# Mutating a minibinder against a PepSY-like protein

The target is a PepSY-like domain-containing protein from Chitinophagaceae.

Target sequence: MKKIIIGLCLLSATTMMYAKDLKTRYTPEKNVPMSVKERFHRDYPDASAIHWKYNDGRWDASFRKMDGNIEMTSCYDAKGHHIDSRVPIAGTAVPDKVMHRLNEKYAGRYAHRYTKIERPMKRDLYQVKVKEQGAYRNLYLDKRGHERDYASR

Starting binder sequence: GKLLRFKQDDGDFIVVDDETGKVAVVFVDPDDEDEVVEVYHLNVPPPEAHLERLKELAGNQTPENKAEIDRLFDEMYDAYGDAWSEAKAEKEAQ

A model of the two together, with the target as the first chain:
Amino acid sequence: MKKIIIGLCLLSATTMMYAKDLKTRYTPEKNVPMSVKERFHRDYPDASAIHWKYNDGRWDASFRKMDGNIEMTSCYDAKGHHIDSRVPIAGTAVPDKVMHRLNEKYAGRYAHRYTKIERPMKRDLYQVKVKEQGAYRNLYLDKRGHERDYASR
Amino acid sequence: GKLLRFKQDDGDFIVVDDETGKVAVVFVDPDDEDEVVEVYHLNVPPPEAHLERLKELAGNQTPENKAEIDRLFDEMYDAYGDAWSEAKAEKEAQ
């Protein structure tokens, strides 16, 4: 019930910000709490093309980092606390132990598209979509290749 | 000083030095919680009143007291977020 943690900063919500007729709750910047905007601009002072969405008590900023032209998402709670950031990364940036685990257990059954999940004061996670028993799911690995539970968002 | 230990996820923890207030975030191996994998030193001590309260709570981390511990850390959220970003950037630059 209330102990089921629902982190709703989903990559699918981010990637669909450019798609029409989404059930996303696009939020004009004026409706985003000042604490959230202040935290976001401290975290990403060079962000551009910023779009905000409201998802079940949380605010997602989708934006581009200037230097890499990388589209990414940061998620904040109502107090302006940074929940996580979802950063697309190249396969060459994926830790060797993560790649080893993927190839050992999911050879030929994972998407070659990698997302790093960054959180304040917590270990980074690497998200990869895998096919397991005919169904797709998100796999979350720490940098040493250990699978971790992470609430789908 | 003594290191006050506050549990986080999967055996990870935050330590606070009860004399200096120095804070560190500690990640452990999920298969061997005695093996420290990474340590991040945050250069922002809690206020003295927070430190005194954390000293009282560290030895009795019931679910009710966990909520108060979380609120004390939340009151420092911006300072610890900034300190975390600095500490992480320094490690990644090495």

Every structure and change in binding described here comes from a computer model's assessment of predicted interfaces, not from measurement.

## Lysine in place of Glu38

Q: Glu38, on the binder's fourth strand, forms a salt bridge with target Lys143. What does reversing its charge do?

A: Lysine is predicted to destabilize the complex greatly, and the parent sequence stays. The model cannot place this candidate reliably, so repulsion from Lys143 is only a plausible explanation.

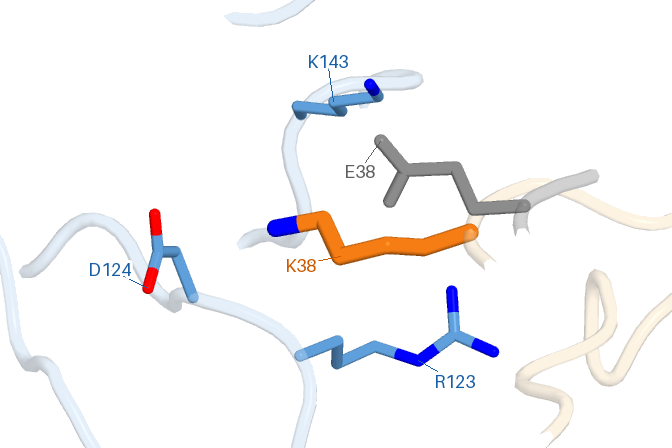
Lysine (orange) in place of Glu38 (gray), overlaid on the parent's pose, with target Arg123, Asp124 and Lys143 (blue). Dashes in these pictures mark polar contacts in a single prediction; the text counts only contacts that most of the models share.

## Tryptophan in place of Glu38

Q: What if a large aromatic side chain replaces the acid paired with target Lys143?

A: The candidate ranks far lower and is dropped. Tryptophan rests against Lys143, while binder Asp74 loses its salt bridge to target Lys79. Together with the lysine result, this suggests that position 38 needs its negative charge.

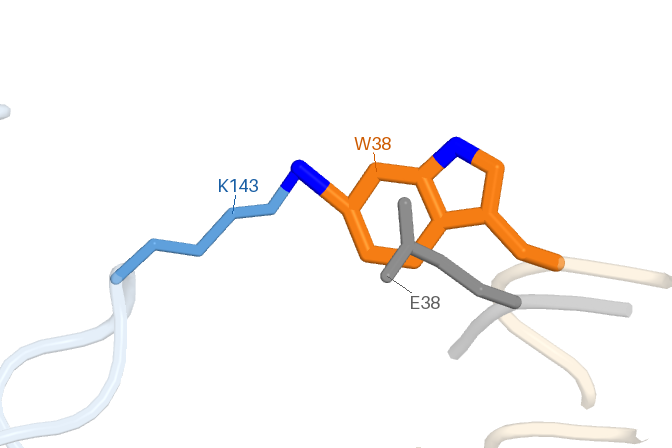
Tryptophan in place of Glu38, with target Lys143.

## Isoleucine in place of Leu42

Q: Leu42, in a binder loop, only grazes target Met121. How does its isomer fare?

A: It ranks lower and is not kept. Isoleucine makes no lasting target contact, and binder Ile14 and Phe27 lose their packing against Met121. Target Arg42 switches partners from binder Asp82 to Asp78. Branching close to the backbone may disturb the surrounding hydrophobic patch.

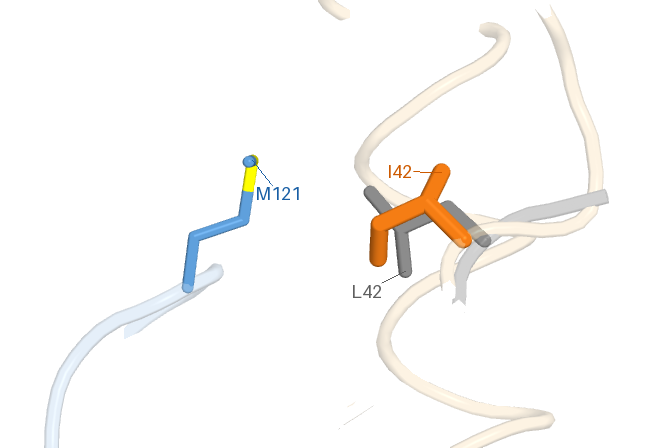
Isoleucine in place of Leu42, with target Met121.

## Serine in place of Pro45

Q: Pro45 sits in a binder loop with no consistent target contact. What happens with serine there?

A: The mutation is predicted to stabilize the complex and enters the parent sequence. Serine makes no consistent contact either. Elsewhere, binder Pro30 leaves target Arg148, binder Asp74 loses its salt bridge to target Lys79, and binder Trp84 loses its hydrogen bond to the backbone of target Arg119. These changes do not explain the gain.

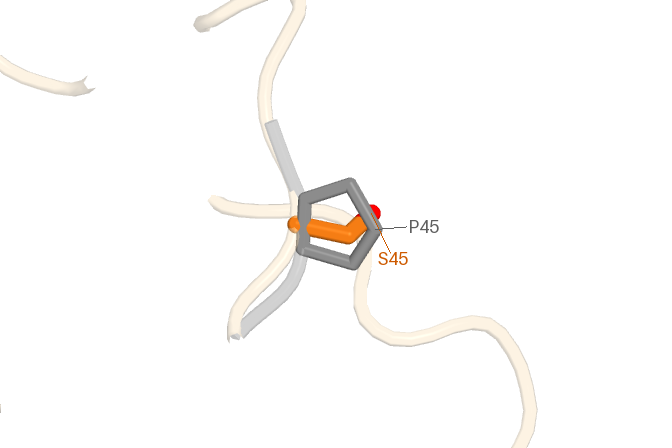
Serine in place of Pro45, with no target residue close enough to show.

## Arginine in place of Leu51

Q: Leu51, in the binder's first helix, does not engage the target. Does a positive charge here matter?

A: The ranking is essentially unchanged, and leucine stays. Arginine finds no lasting partner either, probably because the position lies outside the interface.

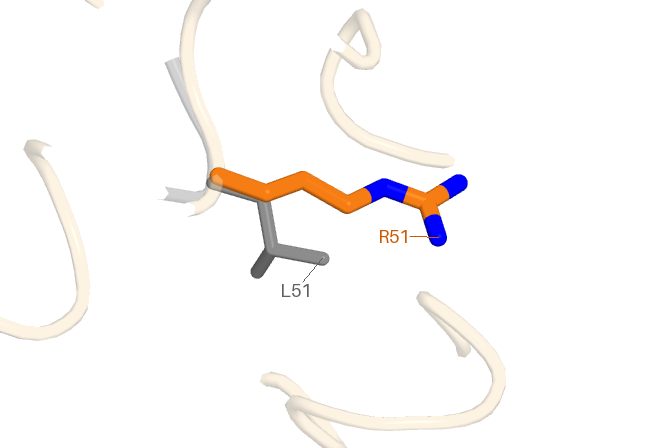
Arginine in place of Leu51, with no target residue nearby.

## Valine in place of Ile14

Q: Ile14, on the binder's second strand, lies against target Met121. What does trimming it by one carbon do?

A: This candidate ranks level with the parent sequence, which is retained. Valine still reaches Met121, which may be enough, although binder Tyr77 loses contact with target Arg39.

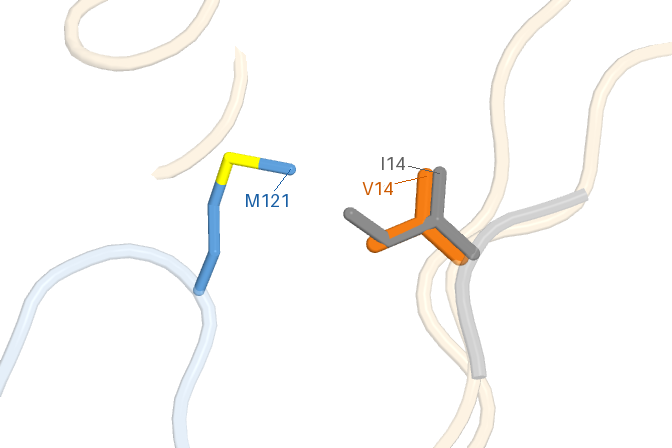
Valine in place of Ile14, with target Met121.

## Methionine in place of Trp84

Q: Trp84, in the binder's second helix, covers target Pro120 and Met121. How does a flexible hydrophobic chain compare?

A: The model predicts a large destabilization, so tryptophan remains. Methionine holds Met121 but loses Pro120. Contacts gained elsewhere, including binder Tyr80 against target Met121, do not compensate. The broad indole ring probably covers this target loop in a way a narrow chain cannot.

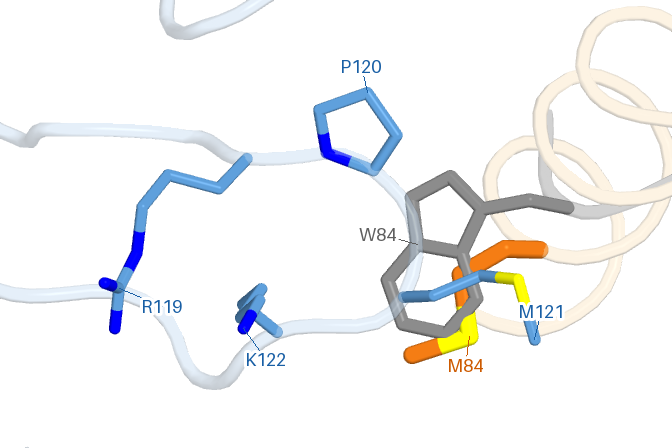
Methionine in place of Trp84, with target Arg119, Pro120, Met121 and Lys122.

## Alanine in place of Gly81

Q: Gly81, also in the binder's second helix, just brushes target Arg39. What does adding a methyl group do?

A: The candidate ranks higher, and Ala81 joins Ser45 in the parent sequence. Contact with Arg39 remains marginal, and binder Glu35 loses a salt bridge to target Arg144. The contacts offer no explanation, but alanine's greater helix preference might.

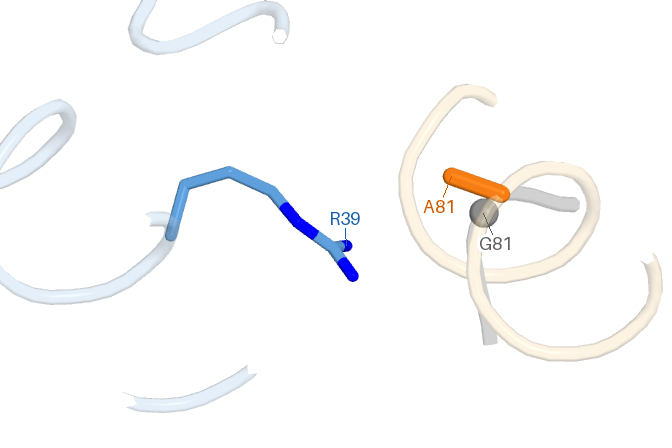
Alanine in place of Gly81, with target Arg39.

## Methionine in place of Leu42

Q: Binder Leu42 scarcely reaches target Met121. What changes with a longer, unbranched side chain?

A: Predicted stability is about the same, so leucine stays. Methionine settles against Met121 without evident benefit. That fits the idea that isoleucine's drawback is its branching near the backbone.

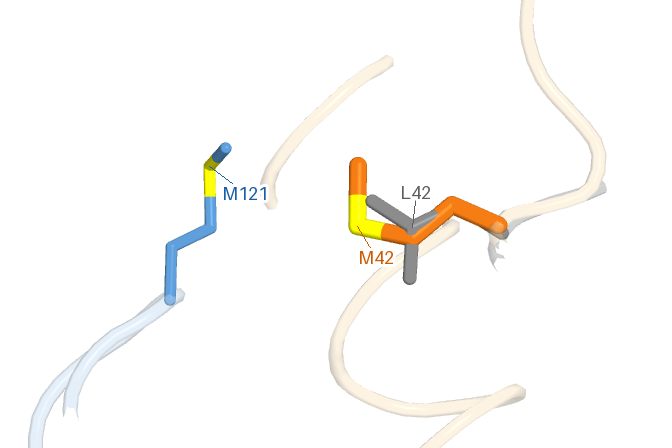
Methionine in place of Leu42, with target Met121.

## Valine in place of Ile14, with Ala81 present

Q: Binder Ile14 still rests on target Met121. How does valine fare in the updated parent sequence?

A: Again the ranking hardly moves, and valine is not adopted. It now only skims Met121, but binder Phe27 gains contact there, perhaps compensating. Binder Asp10 shifts its salt bridge from target Lys122 to Arg148.

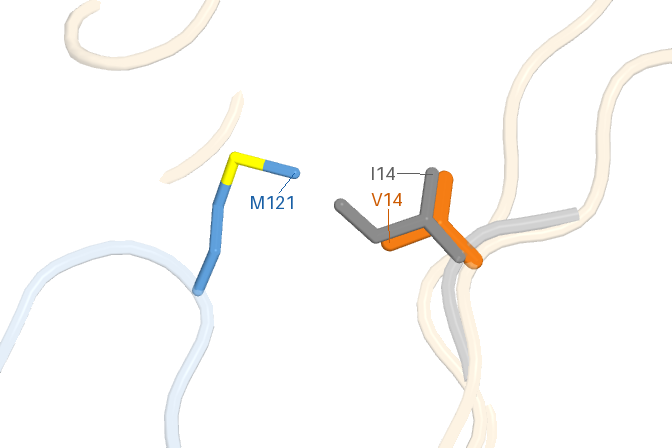
Valine in place of Ile14 in the Ala81 parent, with target Met121.

## Methionine in place of Ile14

Q: What if binder position 14 meets target Met121 with a longer, more flexible side chain than isoleucine?

A: Methionine is predicted to stabilize the complex and is carried forward with Ser45 and Ala81. It keeps the Met121 contact, while binder Tyr77 gains packing against target Pro120 and Met121. Binder Asp74 trades packing against target His81 for a hydrogen bond. Methionine's flexibility may let neighboring side chains fit more closely.

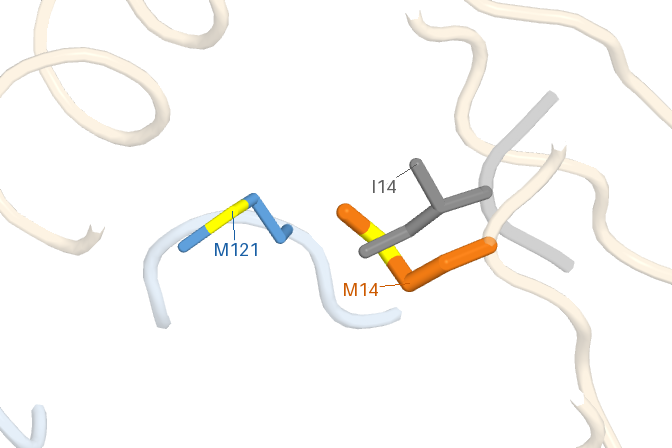
Methionine in place of Ile14, with target Met121.

## Threonine in place of Asp74

Q: Asp74, in the binder's second helix, forms a salt bridge with target Lys79 and a hydrogen bond with target His81. What does neutral threonine do?

A: It ranks about equal, and aspartate stays. Threonine keeps only a faint touch on His81, suggesting that these polar links contribute little.

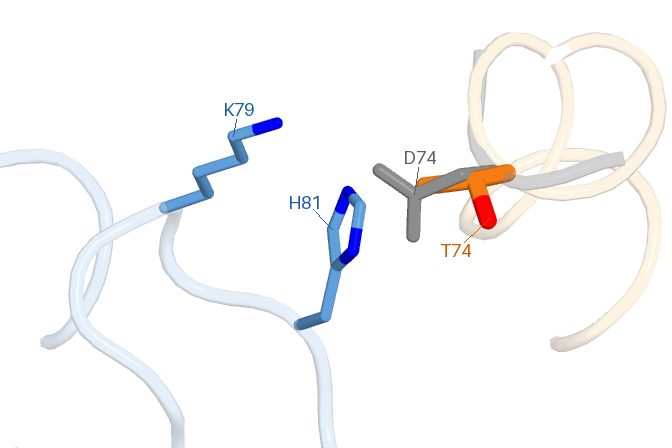
Threonine in place of Asp74, with target Lys79 and His81.

## Leucine in place of Phe27

Q: Phe27, on the binder's third strand, lies along target Lys122 and Arg123. What follows from replacing its ring?

A: No appreciable change is predicted, and the parent sequence stands. Leucine keeps only the Arg123 contact, while binder Glu35 regains its salt bridge to target Arg144. The ring appears dispensable.

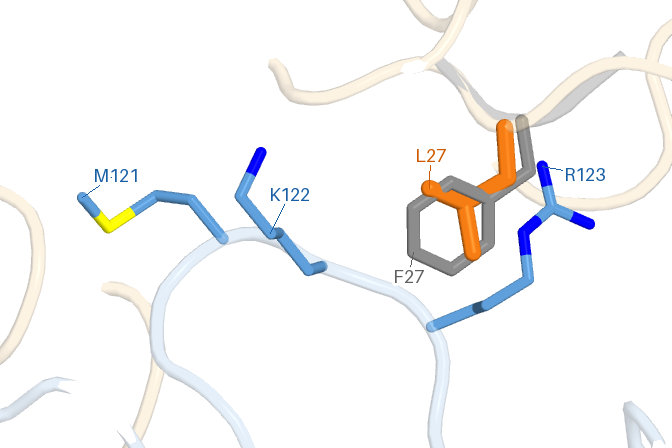
Leucine in place of Phe27, with target Met121, Lys122 and Arg123.

## Glutamate in place of Tyr77

Q: Tyr77, in the binder's second helix, touches target His81, Pro120 and Met121 and hydrogen-bonds to the backbone of target His82. How does an acid fare here?

A: The candidate ranks lower and is set aside. Of those contacts, glutamate retains only His81, and binder Met14 separates from target Met121. Binder Asp9 and Asp10 also rearrange their salt bridges. Charge seems a poor substitute for tyrosine's fit.

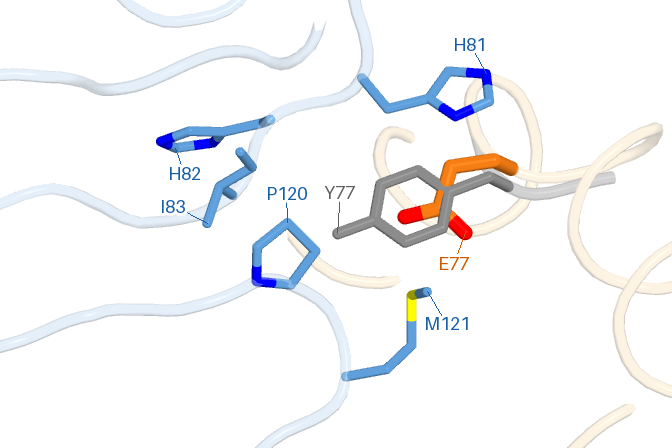
Glutamate in place of Tyr77, with target His81, His82, Pro120 and Met121.

## Leucine in place of Tyr77

Q: How does a purely hydrophobic residue fare in the same site, among target His81, His82, Pro120 and Met121?

A: Leucine is predicted to destabilize the complex sharply, so tyrosine stays. Again only the His81 contact survives here, and binder Met14 loses target Met121. Both replacements suggest that tyrosine's reach and hydroxyl matter. Glutamate may cost less because the target surface is basic.

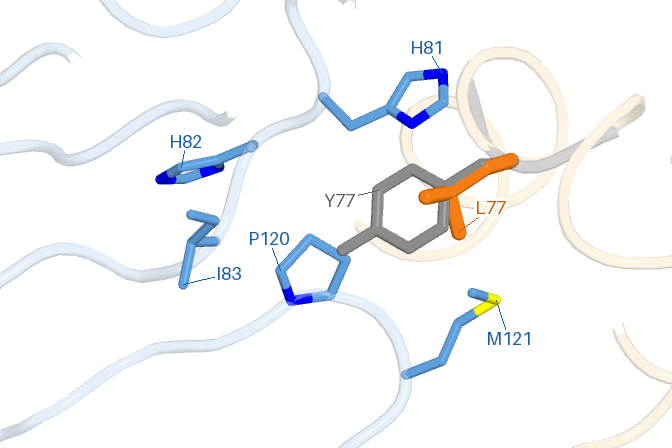
Leucine in place of Tyr77, with target His81, His82, Pro120 and Met121.

## Glutamate in place of Asp82

Q: Asp82, in the binder's second helix, forms salt bridges with target Arg39 and Arg42. What happens with the same charge on a longer chain?

A: The mutation ranks lower and is discarded. Glutamate hardly meets either arginine, and binder Ala81 loses contact with target Pro120. The extra length probably misplaces the carboxylate.

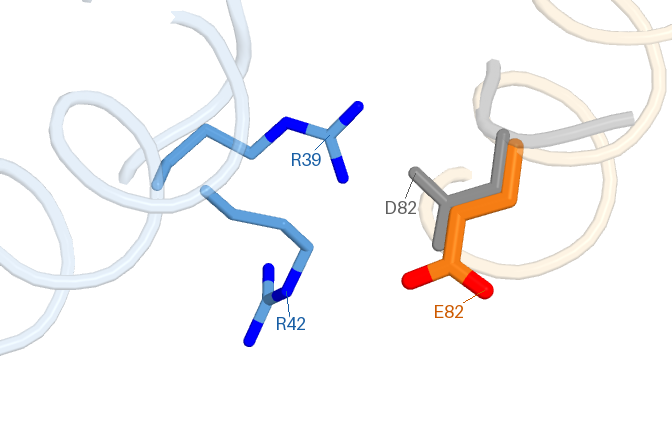
Glutamate in place of Asp82, with target Arg39 and Arg42.

## Methionine in place of Phe27

Q: How does methionine compare with binder Phe27 against target Lys122 and Arg123?

A: The two rank alike, and phenylalanine stays. Methionine keeps contact with both residues, probably because their long hydrocarbon stems accept various nonpolar partners.

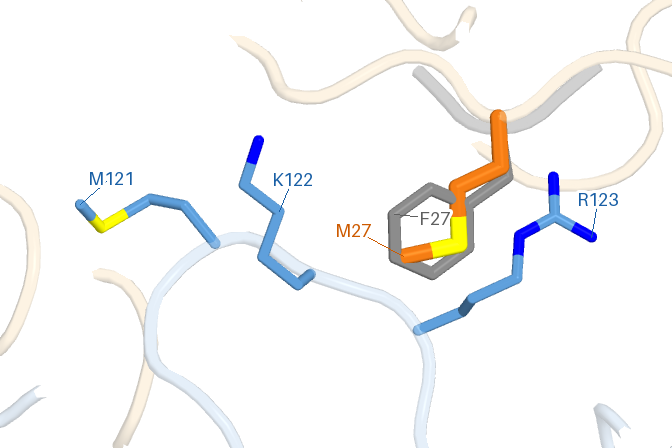
Methionine in place of Phe27, with target Met121, Lys122 and Arg123.

## The resulting design

The best design carries methionine in place of Ile14, serine in place of Pro45 and alanine in place of Gly81. It ranks far higher than the start, and its interface is predicted with confidence.

Final binder sequence: GKLLRFKQDDGDFMVVDDETGKVAVVFVDPDDEDEVVEVYHLNVSPPEAHLERLKELAGNQTPENKAEIDRLFDEMYDAYADAWSEAKAEKEAQ

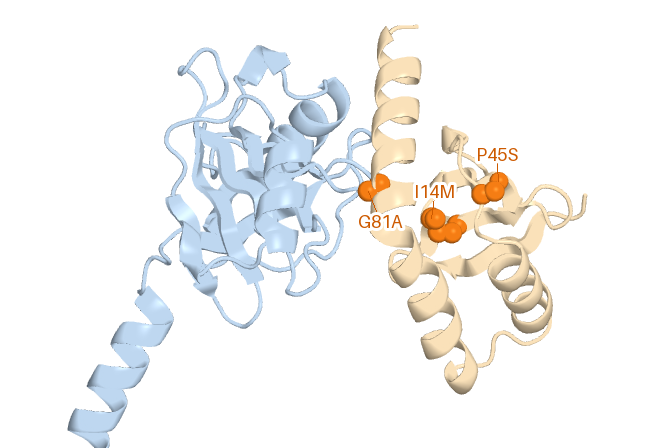
The final complex, with the target pale blue, the binder pale orange and the mutated side chains as orange spheres.

## What this target wants from a binder

The predictions favor hydrophobic cover over target Pro120 and Met121. Binder Tyr77 and Trp84 supply large rings, with tyrosine also hydrogen-bonding to the target backbone. Binder Met14, Val25, Tyr80 and Ala81 complete the patch, although positions 25 and 80 are untested.

Around that patch, the model prefers well-placed acids: binder Glu38 facing target Lys143, and the short binder Asp82 facing target Arg39 and Arg42. Not every salt bridge matters equally, since binder position 74 tolerates threonine. Binder position 27 accepts phenylalanine, leucine or methionine, and serine is favored at position 45 despite having no lasting target contact.

In the binder, the predictions argue against removing the charge at 38, replacing the rings at 77 or 84 with smaller side chains, lengthening the acid at 82, and putting isoleucine at 42.